Minibinder edits against a DUF6469 domain

The target was a DUF6469 domain-containing protein from Pentapetalae. The binding site lay mostly in loops, with a few strand residues alongside, and mixed hydrophobic side chains and prolines with acidic and polar groups. The effects described here came from structure prediction, so both structures and outcomes were computed rather than measured.

Target sequence: MEEEEAEPTIGNESLIDLVFSWSIKDVLNKDLYKDKVEQIPTTFPSTSSYMKSFIFPLIEETHADLCSSMASVSVARTCEILSVESSKDYQPPKDLFYNFEVDKNNGGTYEPETGDLIALTDVRPKCIDDLRRPPNFYLIALIQRVKAEKDCLKLRILASMPIVLEHDMQKNALFAVFLVNMTTYSRIWKALNSDPDSRNVNIIEKLLRPDSSNADLWLYLYRLSLFFSSGQAFTSWDDD

Starting binder, 66 residues: MKKLNITPEQKKIIKRVVKEWFGSDKYTIEEVEKNHFKVTVKKKDGKIVTFIIHFGKNIIAAEILN

A model of the two together, with the target as the first chain:
């Protein structure tokens, strides 16, 4: 069967937009990006070209983490959603921001944090089909902000698709299911898509001396450079 | 079978959604499968929006097609 899915546009889309574009079938397909991750070349025309060569490895890491979380959904951390309302500053369906209240004390260990990717479900999941809605629909969201209150947490979330709000929705059980924290992946994504601020910079020196504002990028590149094992220096950088 | 199996409550919700999201009273409903409806909306500016609304047990969500 031939899969038709949108390929990400490298450089101009956010990582969360790409993650939201994945169907549950895409998430479970361990080979989704197998032909897109190439061996890192020993030379590059520019620092920008070098940084961009790590974009597909980052996407594959993000996908693998999400795939692993979906495979373990029966033991996933969950919390109960007490209420859902749209954010007053934004209008569905164009802007998919919602305010959730979640229960701090509902028998689980999950306390939602900024950057968490969650699934929204009608039941505490026992298997992956509990996340799936026919045909391939599943609803996920990114937690953008958390505000602690006396008995609950107030969450601002970005949903993967519009939610229809009913005044009686609060009477039904609804759950947030933790999948993966996106904070580090998103920071690396942003850094990889930024232009370097210097030409002729020794890239090895950058890997060994992280910029304080780019610590996640440095750690990521350092880890990957260890997998190249040779420590080979880049042989050329063209001025673009 | 072309008969629309839709409850009065589902019709009320779709009417409200079309009005609130698109500011329109002009739409048609087509059943895709049980509890899943394709809604075609003619907006006041003449543009067409199509979405599929999914009536779950506890949560209702919409998939915008264009």
């Amino acid at each position: 069967m031939e899969e038709e899915e949108a390929e990400p546009t490298i450089g101009n889309e956010s990582l969360i937009d790409l993650v939201f574009s994945w169907s549950i079938k895409d998430v479970l397909n361990k080979d989704l990006y197998k032909d897109k991750v190439e061996q890192i070349p020993t030379t590059f025309p520019s620092t920008s070209s070098y940084m961009k060569s790590f974009i597909f490895p980052l996407i594959e890491e993000t996908h693998a983490d999400l795939c692993s979380s979906m495979a373990s959904v029966s033991v996933a951390r969950t919390c109960e959603i007490l209420s859902v309302e749209s954010s007053k500053d934004y209008q569905p369906p164009k802007d998919l921001f919602y305010n959730f209240e979640v229960d701090k004390n509902n028998g689980g260990t999950y306390e939602p944090e900024t950057g968490d990717l969650i699934a929204l479900t009608d039941v505490r999941p026992k298997c992956i089909d509990d996340l799936r809605r026919p045909p391939n629909f599943y609803l996920i969201a990114l937690i953008q902000r958390v505000k602690a209150e006396k008995d609950c947490l107030k969450l601002r979330i970005l949903a993967s698709m519009p939610i229809v709000l009913e005044h009686d929705m609060q009477k039904n059980a609804l759950f947030a299911v933790f999948l993966v924290n996106m904070t580090t992946y998103s920071r690396i994504w942003k850094a990889l898509n930024s232009d370097p601020d210097s030409r002729n910079v020794n890239i090895i020196e950058k890997l060994l001396r992280p910029d304080s504002s780019n610590a996640d990028l440095w750690l990521y590149l350092y880890r990957l450079s260890l997998f190249f094992s040779s420590g080979q220096a880049f042989t050329s950088w063209d001025d673009d | 079978m072309k008969k629309l199996n839709i409850t009065p409550e589902q019709k009320k919700i779709i009417k409200r959604v079309v009005k609130e999201w698109f500011g329109s009273d002009k739409y048609t409903i087509e059943e895709v499968e049980k509890n899943h409806f394709k809604v075609t909306v003619k907006k006041k500016d003449g543009k067409i929006v199509t979405f599929i609304i999914h009536f779950g047990k506890n949560i209702i969500a919409a998939e915008i097609l264009n």

In the starting model, the binder's fourth strand paired with the target backbone, Ile60 with target Val164 and Ala62 with target Pro162. The loop before that strand reached target Asp122 and Leu174, and the first helix lay against target Val164 and Glu166. Each variant was compared with the parent sequence, the best design up to that point.

Asn58Tyr + Ala61Leu made predicted binding much weaker. Binder Asn58, in the loop, had hydrogen-bonded to the backbone of target Asp122 and Ala173, while Ala61 in the fourth strand rested on target Phe137. The variant could not be placed reliably on the target. Either larger side chain may have crowded the interface.

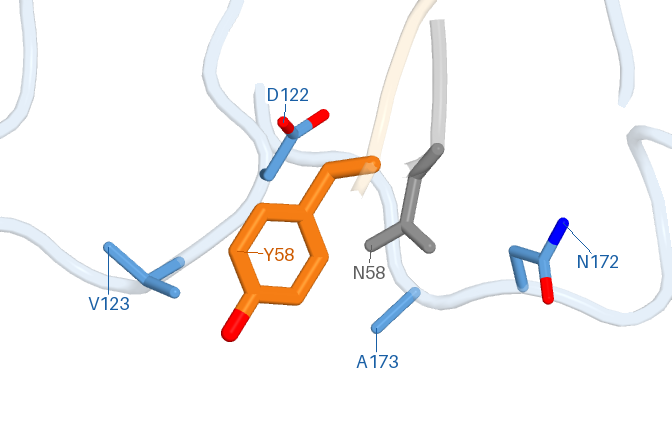
Asn58Tyr overlaid on the parent's pose near target Asp122, Asn172 and Ala173, with the old side chain gray, the new one orange and target residues blue. Throughout, dashed lines are the polar contacts of just the one model drawn; the text counts only contacts that most of the models share.

His54Lys, in the third strand, was expected to enhance affinity greatly. Both side chains lay against target Phe137. Binder Ile59 now reached that ring too, and the hydrogen bond from binder His36 moved from the backbone of target Pro134 to Pro135, while contacts with target Pro92 and Pro93 were lost. Lysine's long, flexible chain and positive charge can suit an aromatic face, although the contacts alone did not explain so large a gain. This variant became the parent sequence.

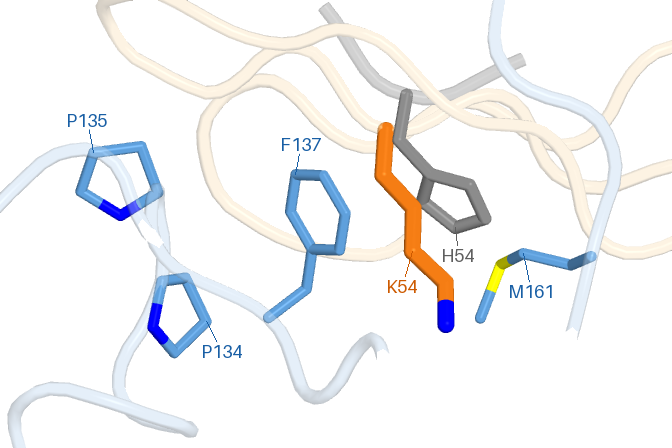
His54Lys beside target Pro134, Pro135, Phe137 and Met161.

With Asn58Leu, predicted binding was far weaker. The binder's asparagine had touched target Asp122, Asn172 and Ala173 and hydrogen-bonded there, whereas the leucine variant had no dependable pose. Leucine is similar in size but has no polar side-chain atoms, which suggests that the amide mattered.

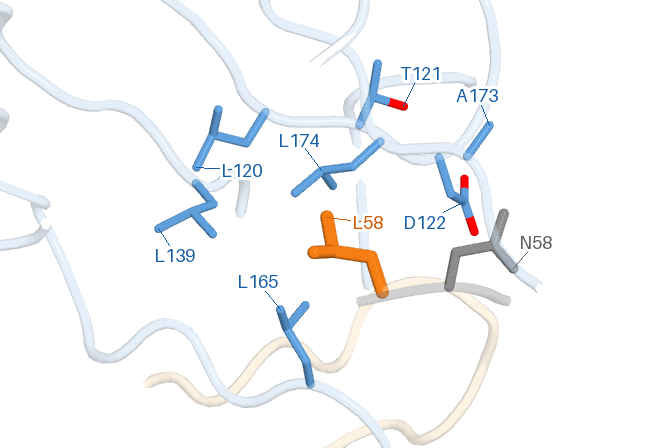
Asn58Leu with target Leu120, Asp122, Ala173 and Leu174.

Lys54Ala was expected to reduce affinity sharply. Alanine still touched target Phe137, but binder Glu33 and His36 no longer rested on target Pro134, and binder Lys57 lost its backbone hydrogen bond to target Asp122. New contacts, including a hydrogen bond from Glu33 to target Asn136, did not compensate. Merely touching the ring was apparently not enough, and lysine's length or charge may have helped seat the neighboring residues.

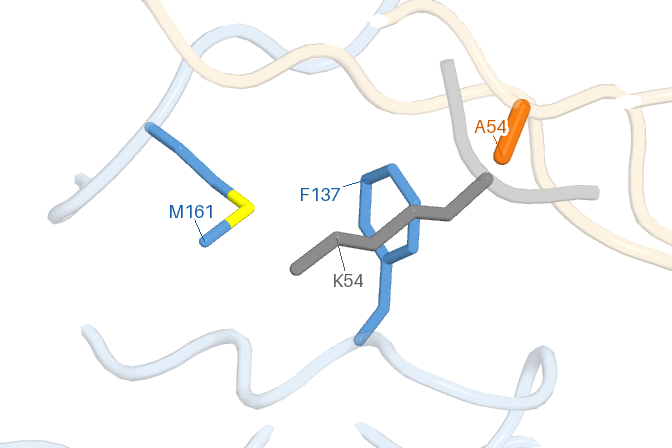
Lys54Ala next to target Phe137 and Met161.

Arg16Leu, in the first helix, gave much weaker predicted binding. The arginine had formed a salt bridge with target Glu166 and a hydrogen bond to the backbone of target Leu165. A leucine side chain can do neither, which probably explains why the model found no convincing placement for the binder.

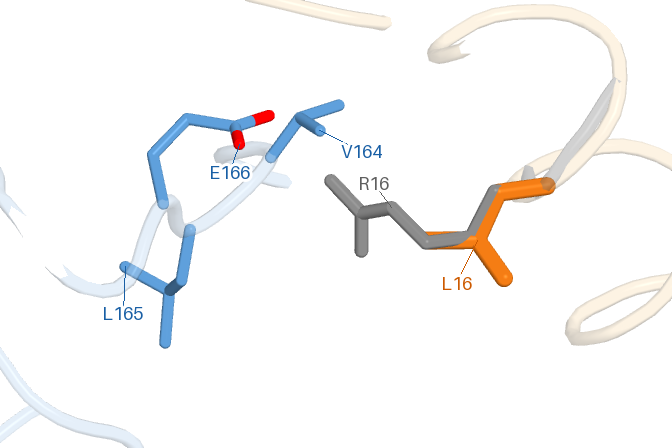
Arg16Leu overlaid on the parent's pose by target Val164, Leu165 and Glu166.

For Ile59Phe + Glu63Arg, a large drop in affinity was predicted. Binder Ile59 had nestled among target Phe137, Leu139, Ile163 and Leu174, while Glu63 in the fourth strand only grazed target Met161. The variant's pose was uncertain. A rigid ring may have been too bulky for that hydrophobic pocket, but the charge reversal could also have contributed.

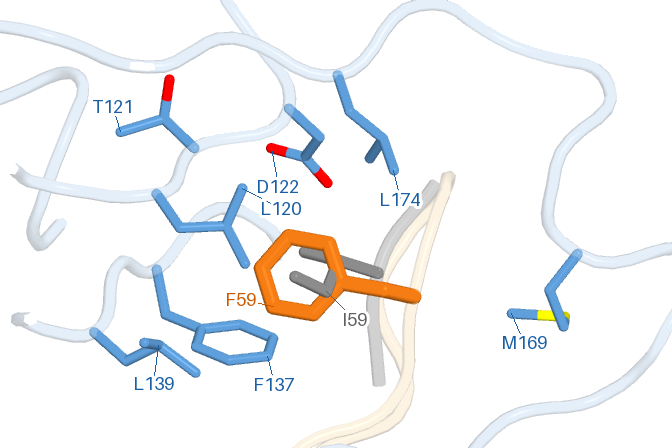
Ile59Phe among target Leu120, Phe137, Leu139 and Leu174.

Arg16Asn + Lys57Pro was expected to reduce affinity substantially. The shorter, neutral Asn16 kept no consistent contact with the target, giving up arginine's links to target Leu165 and Glu166. In the binder loop, Pro57 lay against target Pro134 and lost the backbone hydrogen bond that Lys57 had made to target Asp122, consistent with proline's lack of a backbone NH. Two polar anchors went at once, so their shares could not be separated.

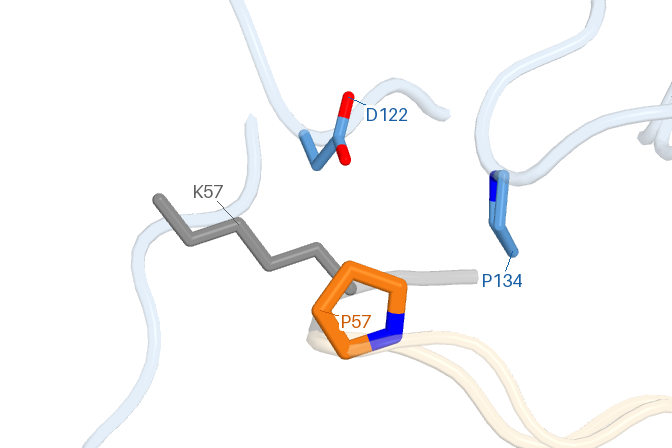
Lys57Pro near target Asp122 and Pro134.

Predicted binding was much weaker with Lys54Val. The binder's lysine had lain on target Phe137, but with valine no reliable complex emerged. Like alanine, valine is short and uncharged, again suggesting that this position needed reach or charge more than simple hydrophobicity.

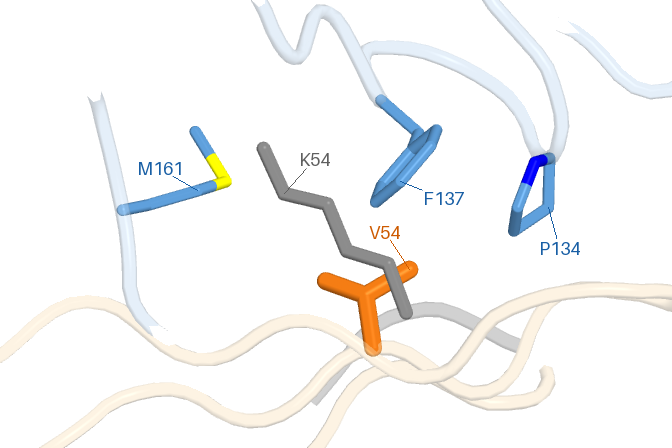
Lys54Val with target Pro134, Phe137 and Met161.

Ile13Thr + Arg16Met left predicted binding far weaker. Both helix residues had met target Glu166, Ile13 through packing and Arg16 through its salt bridge, and the variant's position on the target was unresolved. Methionine keeps much of arginine's length without its charge. The result fitted the other replacements of Arg16, although the smaller threonine may have shared the blame.

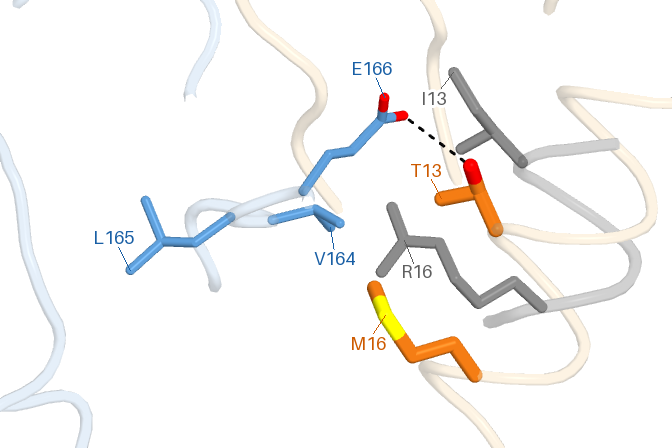
Ile13Thr + Arg16Met beside target Val164, Leu165 and Glu166.

Asn58His was expected to reduce affinity markedly. Histidine still touched target Asp122, Asn172 and Ala173 and made a hydrogen bond to Asn172, but asparagine's hydrogen bonds to Asp122 and Ala173 were gone. Binder Ile59 also lost target Leu139, and binder His36 its bond to target Pro135. Polarity alone seemed insufficient here, with the loop probably depending on asparagine's compact geometry.

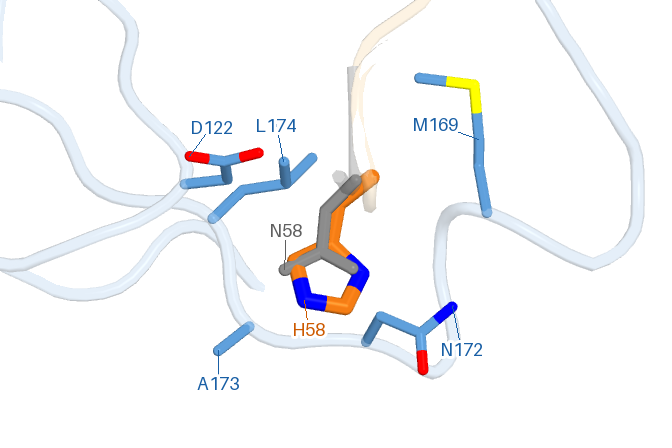
Asn58His near target Asp122, Asn172 and Ala173.

Asn35Tyr + Lys57Arg made predicted binding stronger. Binder Asn35, in another loop, had touched only target Pro135, whereas tyrosine covered both Pro134 and Pro135, as aromatic rings often do with prolines. Arg57 kept the backbone hydrogen bond to target Asp122 and added a salt bridge to it, a hydrogen bond to target Asn136 and packing on Pro135. Binder His36 lost its contacts with the two prolines. Both edits were carried into the new parent sequence.

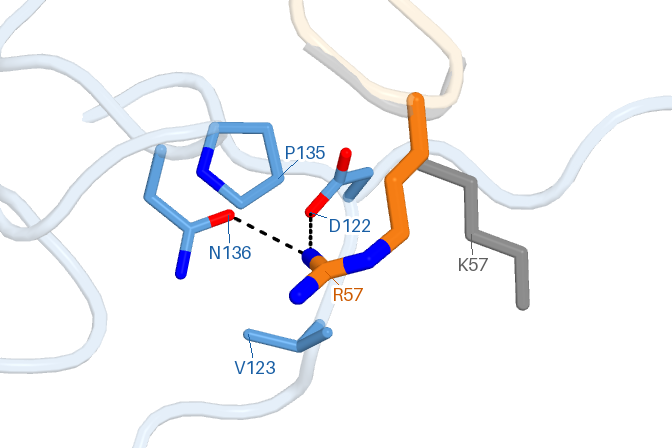
Lys57Arg with target Asp122, Pro135 and Asn136.

Lys34Asp + Ile59Leu left predicted binding about the same. Binder loop position 34 only brushed target Pro134 with either charge. Leu59 kept target Phe137 and Leu174, exchanged Leu139 and Ile163 for Leu120, and gained a backbone hydrogen bond to Asp122. Meanwhile binder Arg57 lost its salt bridge and Asn58 its bond to target Ala173. Gains and losses appeared to balance, and the parent sequence was kept.

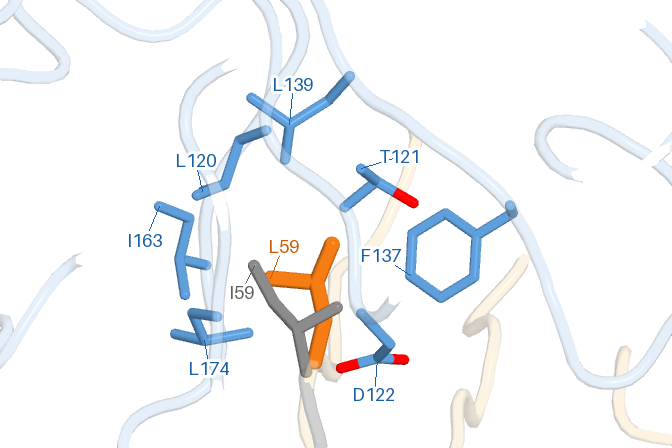
Ile59Leu among target Leu120, Asp122, Phe137, Leu139, Ile163 and Leu174.

Ile59Leu alone was likewise expected to have little effect on affinity, and was not retained. Leucine contacted target Leu120 and Phe137 in place of isoleucine's four hydrophobic partners, and again bonded to Asp122 through its backbone as the Arg57 salt bridge disappeared. The pocket seemed to accept either aliphatic shape, and the similar result with and without Lys34Asp suggested that the charge there mattered little.

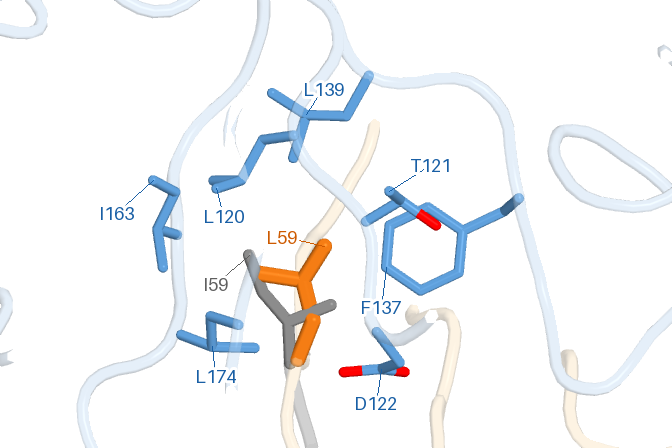
Ile59Leu on its own, with target Leu120, Asp122, Phe137 and Leu174.

With Gly56Pro, predicted binding became much weaker. The binder's loop glycine had only skimmed target Asp122, Pro135 and Phe137, yet the proline variant had no trustworthy pose. Such faint contacts did not account for the loss. Proline restricts the backbone and may have distorted the loop that presents residues 57 to 59.

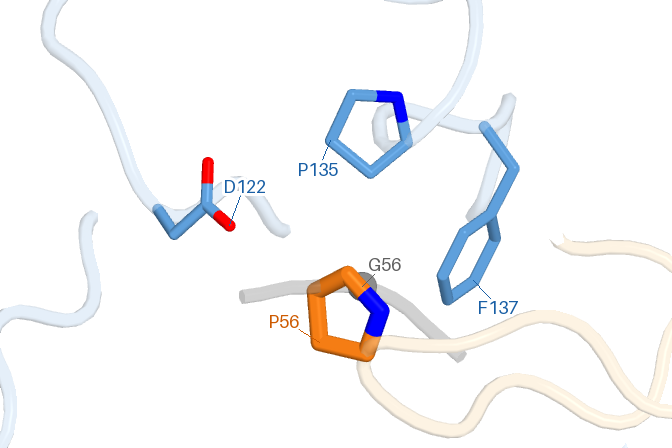
Gly56Pro overlaid on the parent's pose near target Asp122, Pro135 and Phe137.

Arg57Lys left expected affinity essentially unchanged, so arginine stayed. Lysine kept the backbone hydrogen bond to target Asp122 and the packing on Pro135, but lacked the salt bridge and the bond to target Asn136. Those extra interactions apparently added little, which points to Tyr35 as the likelier source of the earlier paired gain.

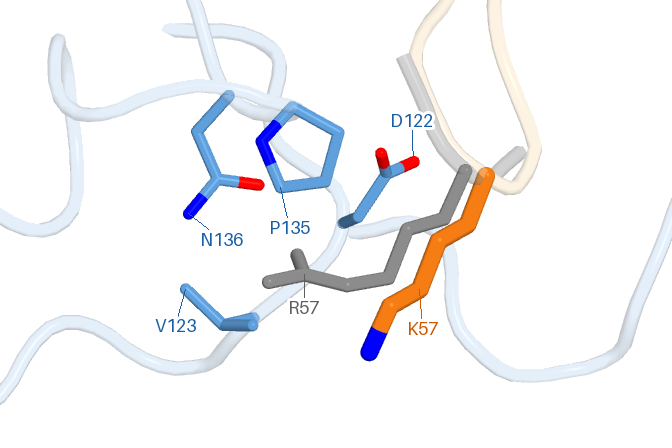
Arg57Lys beside target Asp122, Pro135 and Asn136.

The best design carried Asn35Tyr + His54Lys + Lys57Arg. Its interface was modelled with confidence, and its predicted binding was much stronger than that of the starting binder.

Final sequence: MKKLNITPEQKKIIKRVVKEWFGSDKYTIEEVEKYHFKVTVKKKDGKIVTFIIKFGRNIIAAEILN

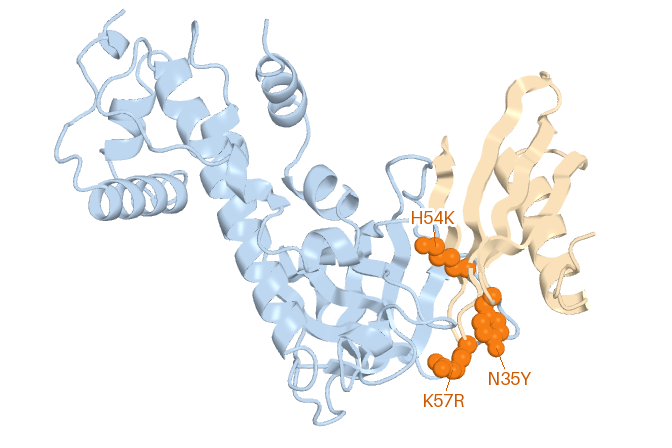
The final complex, with the target pale blue, the binder pale orange and side chains that differ from the start as orange spheres.

The predictions favored a binder that paired its strand with target Pro162 and Val164 and held anchors on both sides of it. On the helix they favored Arg16 against target Glu166. In the loop they favored Asn58 for its hydrogen bonds, isoleucine or leucine at 59 for the hydrophobic pocket, and lysine or arginine at 57 with its backbone bonded to target Asp122. Lys54 on target Phe137 gave the largest predicted gain, and Tyr35 over target Pro134 and Pro135 probably added to it. They disfavored neutral residues at 16, short side chains at 54, replacing Asn58, and proline at 56. Proline at 57 and bulkier residues at 59 or 61 were also suspect, although each was tested only alongside another edit.